# Side-chain swaps in a minibinder against Peptidase M15

The binder covers a patch of Peptidase M15 from Fretibacterium where strands present tyrosine, leucine and isoleucine side chains. Neighboring loops and helices add further nonpolar surface, exposed backbone, a lysine and several arginines. The 71-residue minibinder meets this patch mainly through helices 2 and 3 and the loop between them.

Target sequence: MGDLTEHFSRHELACRCGCGLFNARGRLLATLEAIRKAVGKSVHIESGCRCAEKNADIGGKPDSGHLTGEAADIWVEGLSNRDLGVVIKDLHRRKLLPYLRYCYLIRGRTTTRVHVGVDEKPRRGVFGF

Starting binder: QRPLTRAEALALAERARALVGSSETLEDHVFLFEDADGDDIDSIALNMVEFVGEENGAGDEIRALYDELAQ

Computed backbone of the complex, before any changes:
């Protein structure tokens, strides 16, 4: 399997259940690459694409952006997820993430993550912070 | 304490709005309660407690509303 974009590989975004689902949209990949360039460090994908079974298992809603290749849950080593969220919000305000729709913090048992969701058209963005 | 459901998070937002009034921060969280993945709802609710609480000097009061629902 070759690299998908400059900084991301297909396997990083494929469904974690092991089924092989990969439907990540170009606008999601462009958003992730812009974030990667801005932070200057590896962006880790905790969760990207989800098949319907995986999405139901974790309580995702039926029209989740993870089902349509439009969302990813991310983190950056050495950067708090609150600070990562601030970087993402600043990039969006500067019009560098035109397709970003949602960004919010996920509080986990072991790790905190940042959810990013994209849409087909530019949006003002909805930020849960 | 258990994670909030979507319905409970919306109820929390309604009670928070009655307590401190509407704001862009609060209404953005309401949009997220309606559209985000169910697994993320409790995280978003705790974020609302923190950020709306900070914005209004009402963190303890909004946290208490959360705690009542999360029993």
């Amino acid at each position: 399997m070759g690299d998908l974009t400059e900084h991301f590989s297909r396997h990083e975004l494929a469904c974690r259940c092991g089924c092989g689902l990969f439907n990540a949209r170009g606008r999601l990949l462009a958003t992730l690459e812009a974030i990667r360039k801005a932070v200057g460090k590896s962006v880790h994908i905790e969760s990207g694409c989800r098949c319907a079974e995986k999405n139901a298992d974790i309580g995702g809603k039926p029209d989740s952006g993870h089902l349509t290749g439009e969302a990813a849950d991310i983190w950056v080593e050495g950067l708090s997820n609150r600070d990562l969220g601030v970087v993402i919000k600043d990039l969006h305000r500067r019009k560098l993430l035109p397709y970003l729709r949602y960004c919010y913090l996920i509080r986990g048992r072991t790790t905190t993550r940042v959810h990013v969701g994209v849409d087909e058209k530019p949006r003002r963005g909805v930020f849960g912070f | 304490q258990r994670p909030l459901t979507r319905a409970e998070a919306l109820a929390l937002a309604e009670r928070a709005r009655a307590l401190v009034g509407s704001s862009e921060t609060l209404e953005d969280h309401v949009f997220l309660f309606e559209d985000a993945d169910g697994d993320d709802i409790d995280s978003i609710a705790l974020n609302m407690v923190e950020f709306v609480g900070e914005e209004n000097g009402a963190g303890d009061e909004i946290r208490a509303l959360y705690d009542e629902l999360a029993q």

All structures and binding effects here are computed predictions, with nothing measured. Each mutant is built on the working design, the best so far, and replaces it only if predicted to do better. Swaps are always in the binder.

## F31Y+L32E

With F31Y+L32E, predicted affinity falls sharply. In helix 2, F31 rests on target V126, while L32 sits among target Y102, Y104 and V126. The mutant cannot be placed reliably, so its contacts are unknown. Burying a carboxylate in leucine's nonpolar site is a likely cost, though the added tyrosine hydroxyl may contribute.

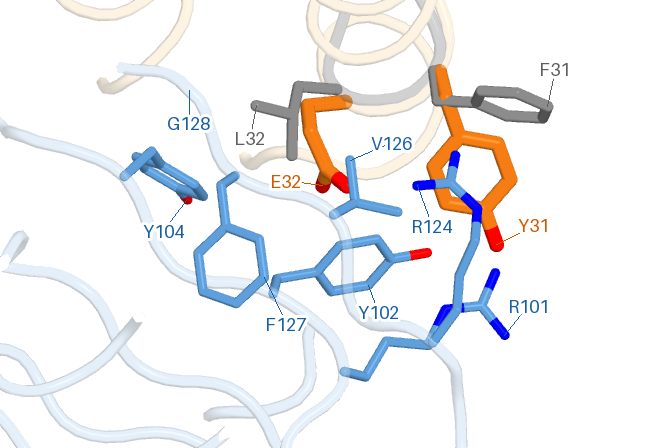
F31Y+L32E is overlaid on the earlier pose, with old side chains gray, new ones orange, and target residues including Y102, Y104 and V126 blue. Dashes in these pictures mark polar contacts in a single prediction; only those that persist from model to model count as bonds in the text.

## N47Q+F51I

N47Q+F51I is expected to reduce affinity greatly. In helix 3, N47 hydrogen-bonds to target R107 and the target L105 backbone, and F51 lies against target R82, L105 and F129. Both replacements touch only target F129. Target R107 gains a salt bridge to binder D42 but loses contacts with binder S43, L46 and E50, suggesting that altered side-chain shape disturbs a wider network.

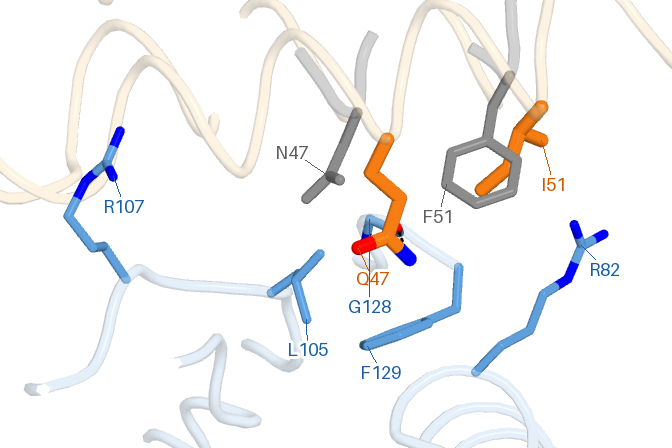
N47Q+F51I appears with target R82, L105, R107 and F129.

## S43N+L46A

The helix 3 swaps S43N+L46A lower predicted affinity. N43 keeps serine's contacts with target I106 and R107 and adds a hydrogen bond to the target L105 backbone. A46, however, gives up leucine's packing against target R107, a loss that may outweigh the new bond.

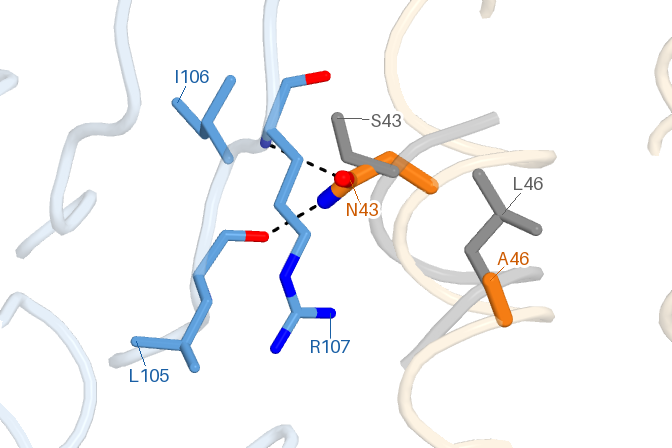
S43N+L46A is shown beside target L105, I106 and R107.

## N47R+E50D

For N47R+E50D, predicted affinity drops steeply. R47 leans on target L105 without asparagine's hydrogen bonds, and D50 loses glutamate's salt bridges to target R82 and R107. Aspartate probably lacks the reach, while the new arginine brings positive charge to an already basic area.

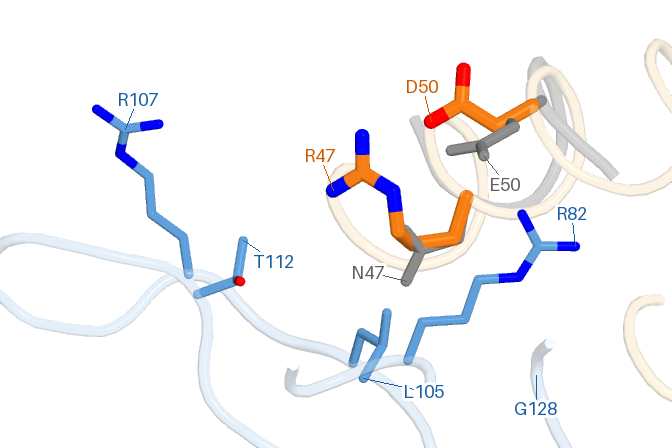
Target R82, L105 and R107 are drawn around N47R+E50D.

## D40E+F51N

D40E+F51N brings a large fall in predicted affinity. Early in helix 3, E40 keeps the hydrogen bond to target Y104 but leaves target I106. N51 hydrogen-bonds to target R82 and the target G128 backbone, yet loses the ring's contact with target L105. The new polar bonds seem a poor trade for the lost packing.

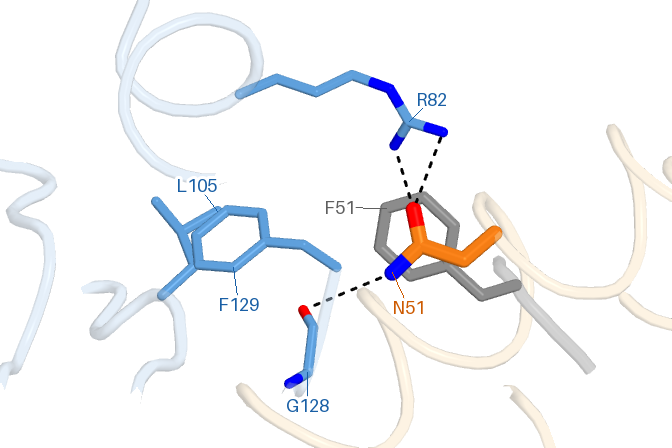
F51N is shown with target R82, L105, G128 and F129.

## L32W+N47K

L32W+N47K is expected to weaken affinity severely, and no dependable bound arrangement emerges. Tryptophan may be too bulky for leucine's place beside target Y102, Y104 and V126. Lysine probably cannot reproduce asparagine's hydrogen bonds and could repel target R107.

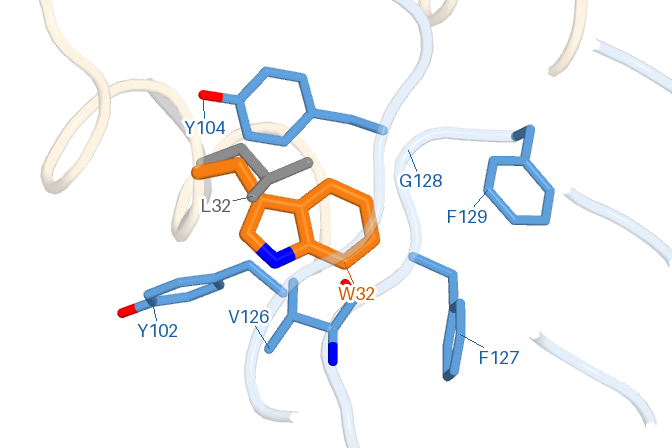
L32W is overlaid on the earlier pose near target Y102, Y104 and V126.

## D28W+E54R

With D28W+E54R, predicted affinity falls far below that of the working design. The swaps remove salt bridges on both helices, from D28 to target R124 and from E54 to target R82. The mutant's placement is uncertain, but facing these arginines with a bulky ring and a like charge is plausibly costly.

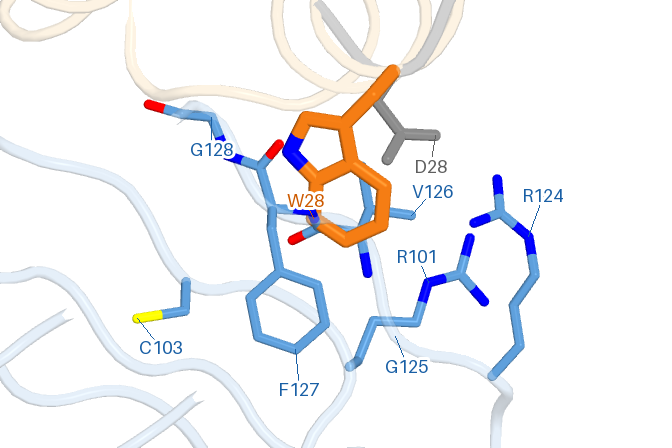
D28W is overlaid on the earlier pose near target R124, V126 and F127.

## E34D+G38D

E34D+G38D is expected to enhance affinity and becomes the working design. Late in helix 2, E34 only grazes target K61, whereas D34 hydrogen-bonds to it through the binder backbone. D38 retains glycine's backbone-to-backbone bond with target G59. Aspartate often stabilizes the first turn of a helix and may do so in helix 3, but neither swap is tested alone.

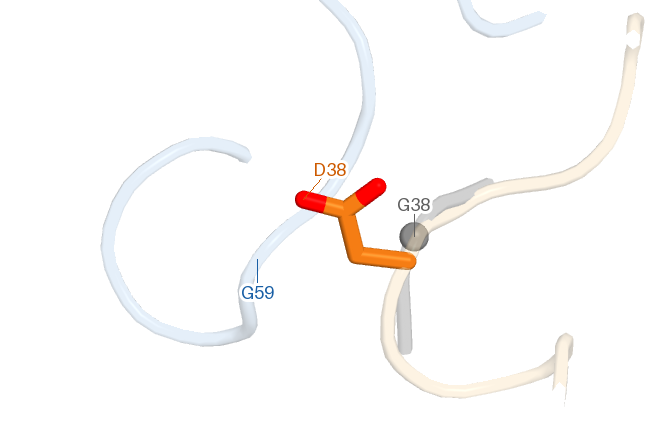
G38D appears beside target G59.

## R6G+E54K

R6G+E54K cuts predicted affinity substantially. In helix 1, G6 removes a positive charge close to target K61, but K54 forfeits the salt bridge to target R82. Binder L32 and D35 also slip off target Y102. The charge reversal, perhaps with a helix loosened by glycine, appears to outweigh any relief from repulsion.

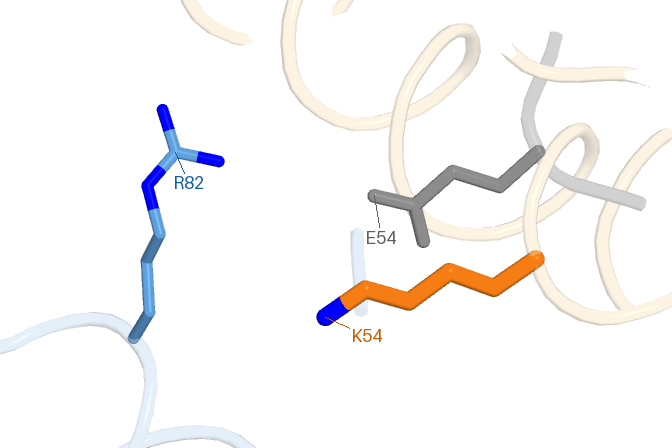
E54K is drawn with target R82.

## I44V+F51L

After I44V+F51L, predicted affinity falls markedly. In helix 3, V44 meets target Y104 as isoleucine does. L51 keeps target F129 but loses target R82 and L105, and the bridge from binder E54 to that arginine disappears. Together with the isoleucine and asparagine mutants, this suggests that position 51 benefits from a broad aromatic ring.

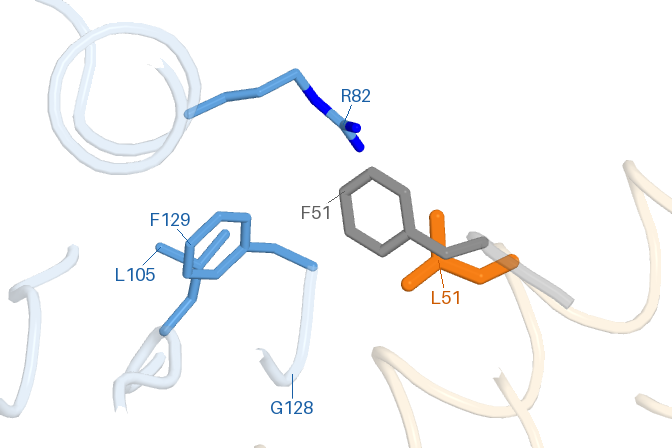
F51L is shown among target R82, L105 and F129.

## A36V+D38R

A36V+D38R is expected to reduce affinity. In the loop, V36 lies against target Y104 much as alanine does. R38 loses the backbone bond with target G59, and binder D34 loses its bond to target K61, although other contacts form. Arginine may suit the start of a helix poorly, or branched valine may strain the turn.

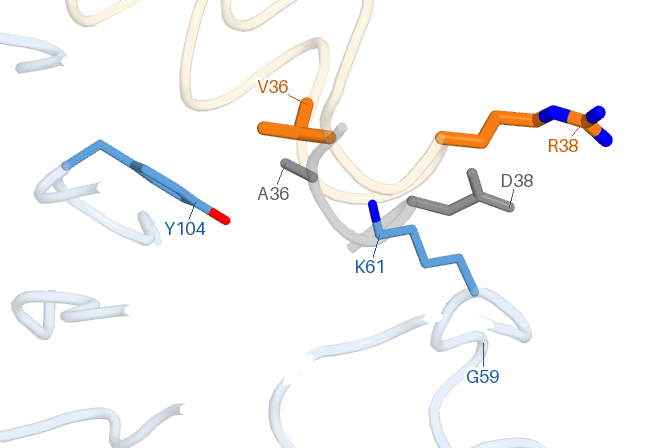
A36V+D38R appears with target G59, K61 and Y104.

## R6K+D28A

R6K+D28A produces a large drop in predicted affinity. K6 stays positive but no longer sits steadily near target K61. In the working design, D28 pairs with target R124, rests on target V126 and hydrogen-bonds to the target F127 backbone. Alanine merely brushes that loop, so losing this polar anchor is the likelier cause.

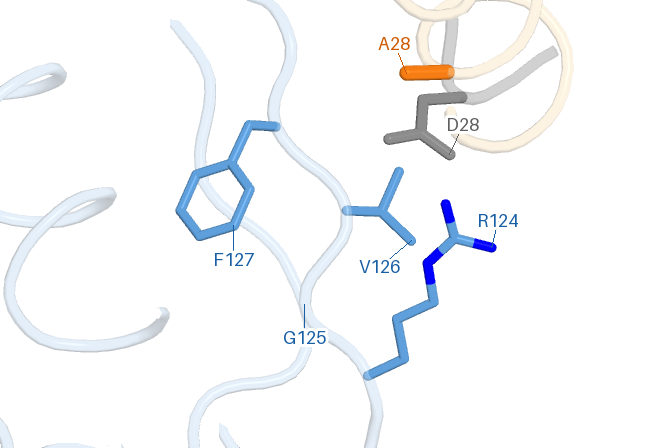
D28A is shown beside target R124, V126 and F127.

## F31L+A36G

With F31L+A36G, predicted affinity rises, and both swaps join the working design. F31 touches target R101, Y102 and V126, of which leucine keeps only V126. G36 trades alanine's packing on target Y104 for glancing contact with it and target K61. These sparser contacts do not explain the gain, though glycine might let the loop turn more easily.

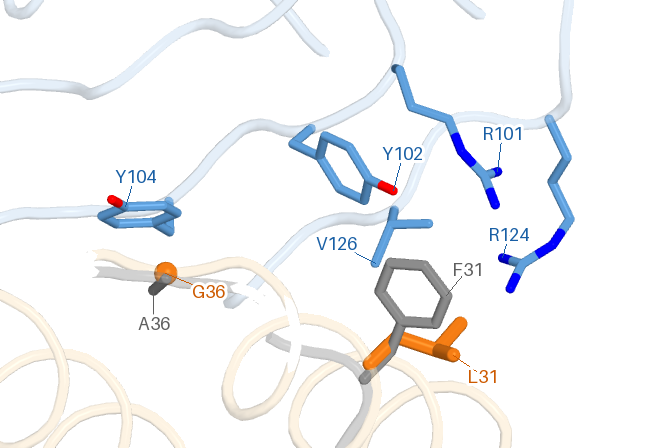
F31L+A36G is drawn with target R101, Y102, Y104 and V126.

## L32H+L46E

L32H+L46E lowers predicted affinity. H32 keeps leucine's partners, reaches target F127 and hydrogen-bonds to the target V126 backbone. E46 still lies along target R107 but forms no salt bridge, and binder D37 loses its bond to target S64. Stripping water from these more polar side chains may cost more than their contacts return.

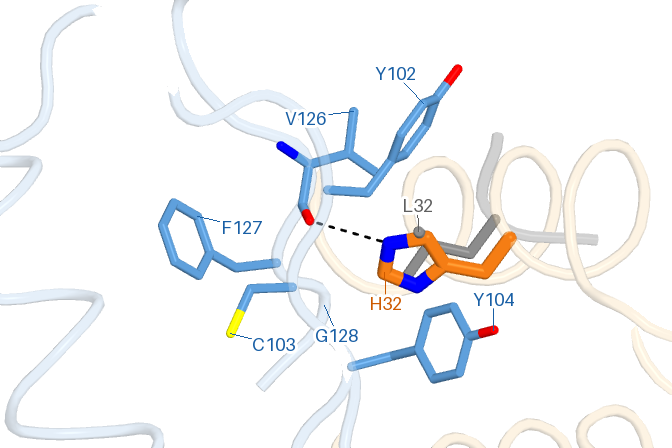
L32H appears among target Y102, Y104, V126 and F127.

## D35N+D40E

For D35N+D40E, predicted affinity falls. At the end of helix 2, N35 preserves aspartate's contact with target Y102. E40 keeps its bond to target Y104 but again leaves target I106, and its charge sits near target D73. The longer acid probably fits this site less well.

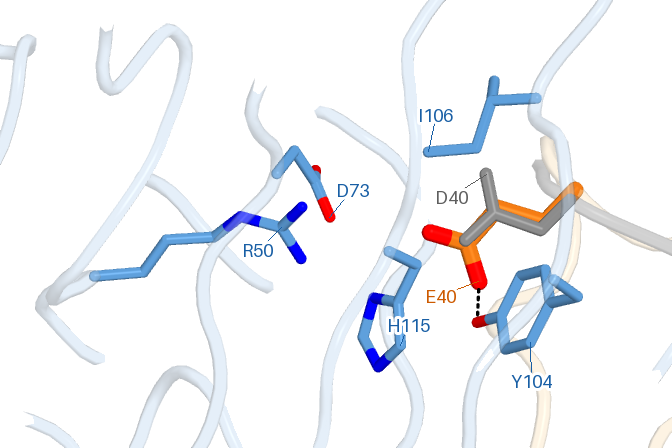
D40E is shown with target D73, Y104 and I106.

## L32M+E54L

L32M+E54L is expected to reduce affinity sharply. M32 exchanges target Y102 for target F127 and G128, while L54 cannot form the salt bridge to target R82. Binder D40 also lets go of target Y104. Both the missing charge and the shifted packing could contribute.

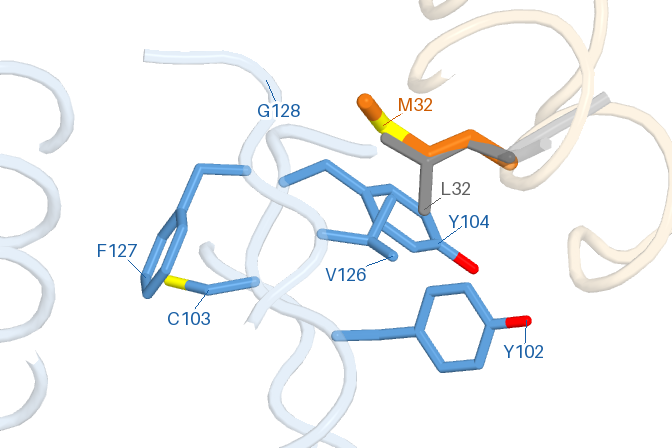
Target Y102, Y104, F127 and G128 are drawn around L32M.

## D28P+E54L

With D28P+E54L, predicted affinity falls steeply. P28 only skims target V126 and F127, and target R124 loses its bridges to both binder D28 and E24. L54 again gives up the pairing with target R82. Beyond these lost charge pairs, proline may distort helix 2.

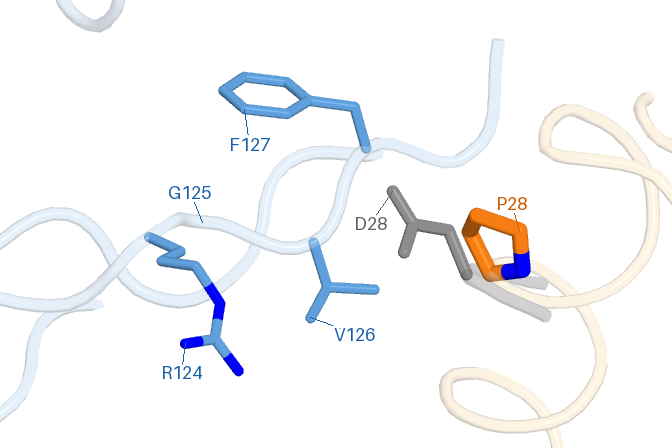
D28P appears beside target R124, V126 and F127.

## R6E+D35H

R6E+D35H is expected to enhance affinity, and the working design takes both swaps. E6 turns a like-charge encounter with target K61 into a salt bridge, and the backbones of binder F33 and G36 gain hydrogen bonds to that lysine. H35 keeps the contact with target Y102 and adds a hydrogen bond to target H115. Either change, or both, could account for the gain.

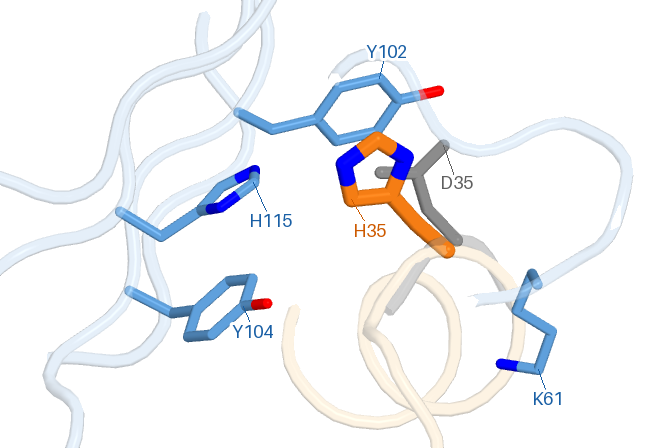
D35H is shown with target K61, Y102, Y104 and H115.

## The final design: R6E+F31L+E34D+D35H+A36G+G38D

This last working design is the best overall, with a confidently modelled interface and a predicted affinity far above that of the start.

Final binder: QRPLTEAEALALAERARALVGSSETLEDHVLLFDHGDDDDIDSIALNMVEFVGEENGAGDEIRALYDELAQ

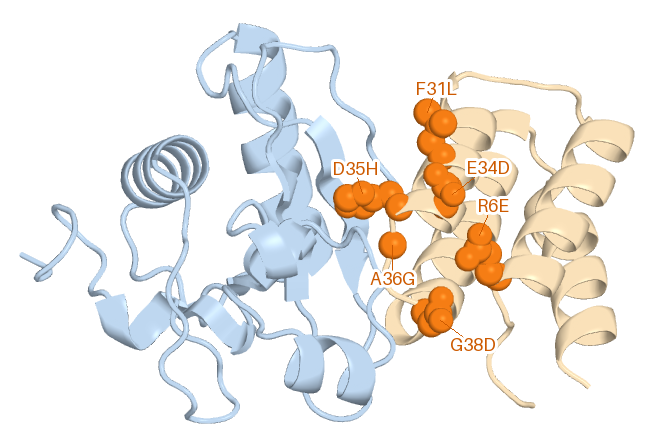
The final complex has the target in pale blue, the binder in pale orange, and side chains that differ from the start as orange spheres.

## What this target wants from a binder

Because the swaps come in pairs, preferences at single positions are inferences. The predictions favor acids facing the target's basic residues: E6 for target K61, E24 and D28 for target R124, D37 for target R50, E50 for target R82 and R107, and E54 for target R82. Length seems to matter too, with glutamate preferred at binder position 50 and aspartate at 40.

For nonpolar packing, they favor leucine at 32, against target Y102, Y104 and V126, and phenylalanine at 51, against target R82, L105 and F129. L46 and the short amide of N47 hold target R107. Around the binder's turn, the favored set is D34, H35, G36 and D38, which offers backbone bonds to target G59 and K61 and a histidine to target H115.

The predictions argue against removing the acids at 28 and 54, making position 32 polar or bulkier, lengthening 47, or giving up the ring at 51. They also disfavor adding a hydrogen bond at the expense of well-fitted nonpolar packing.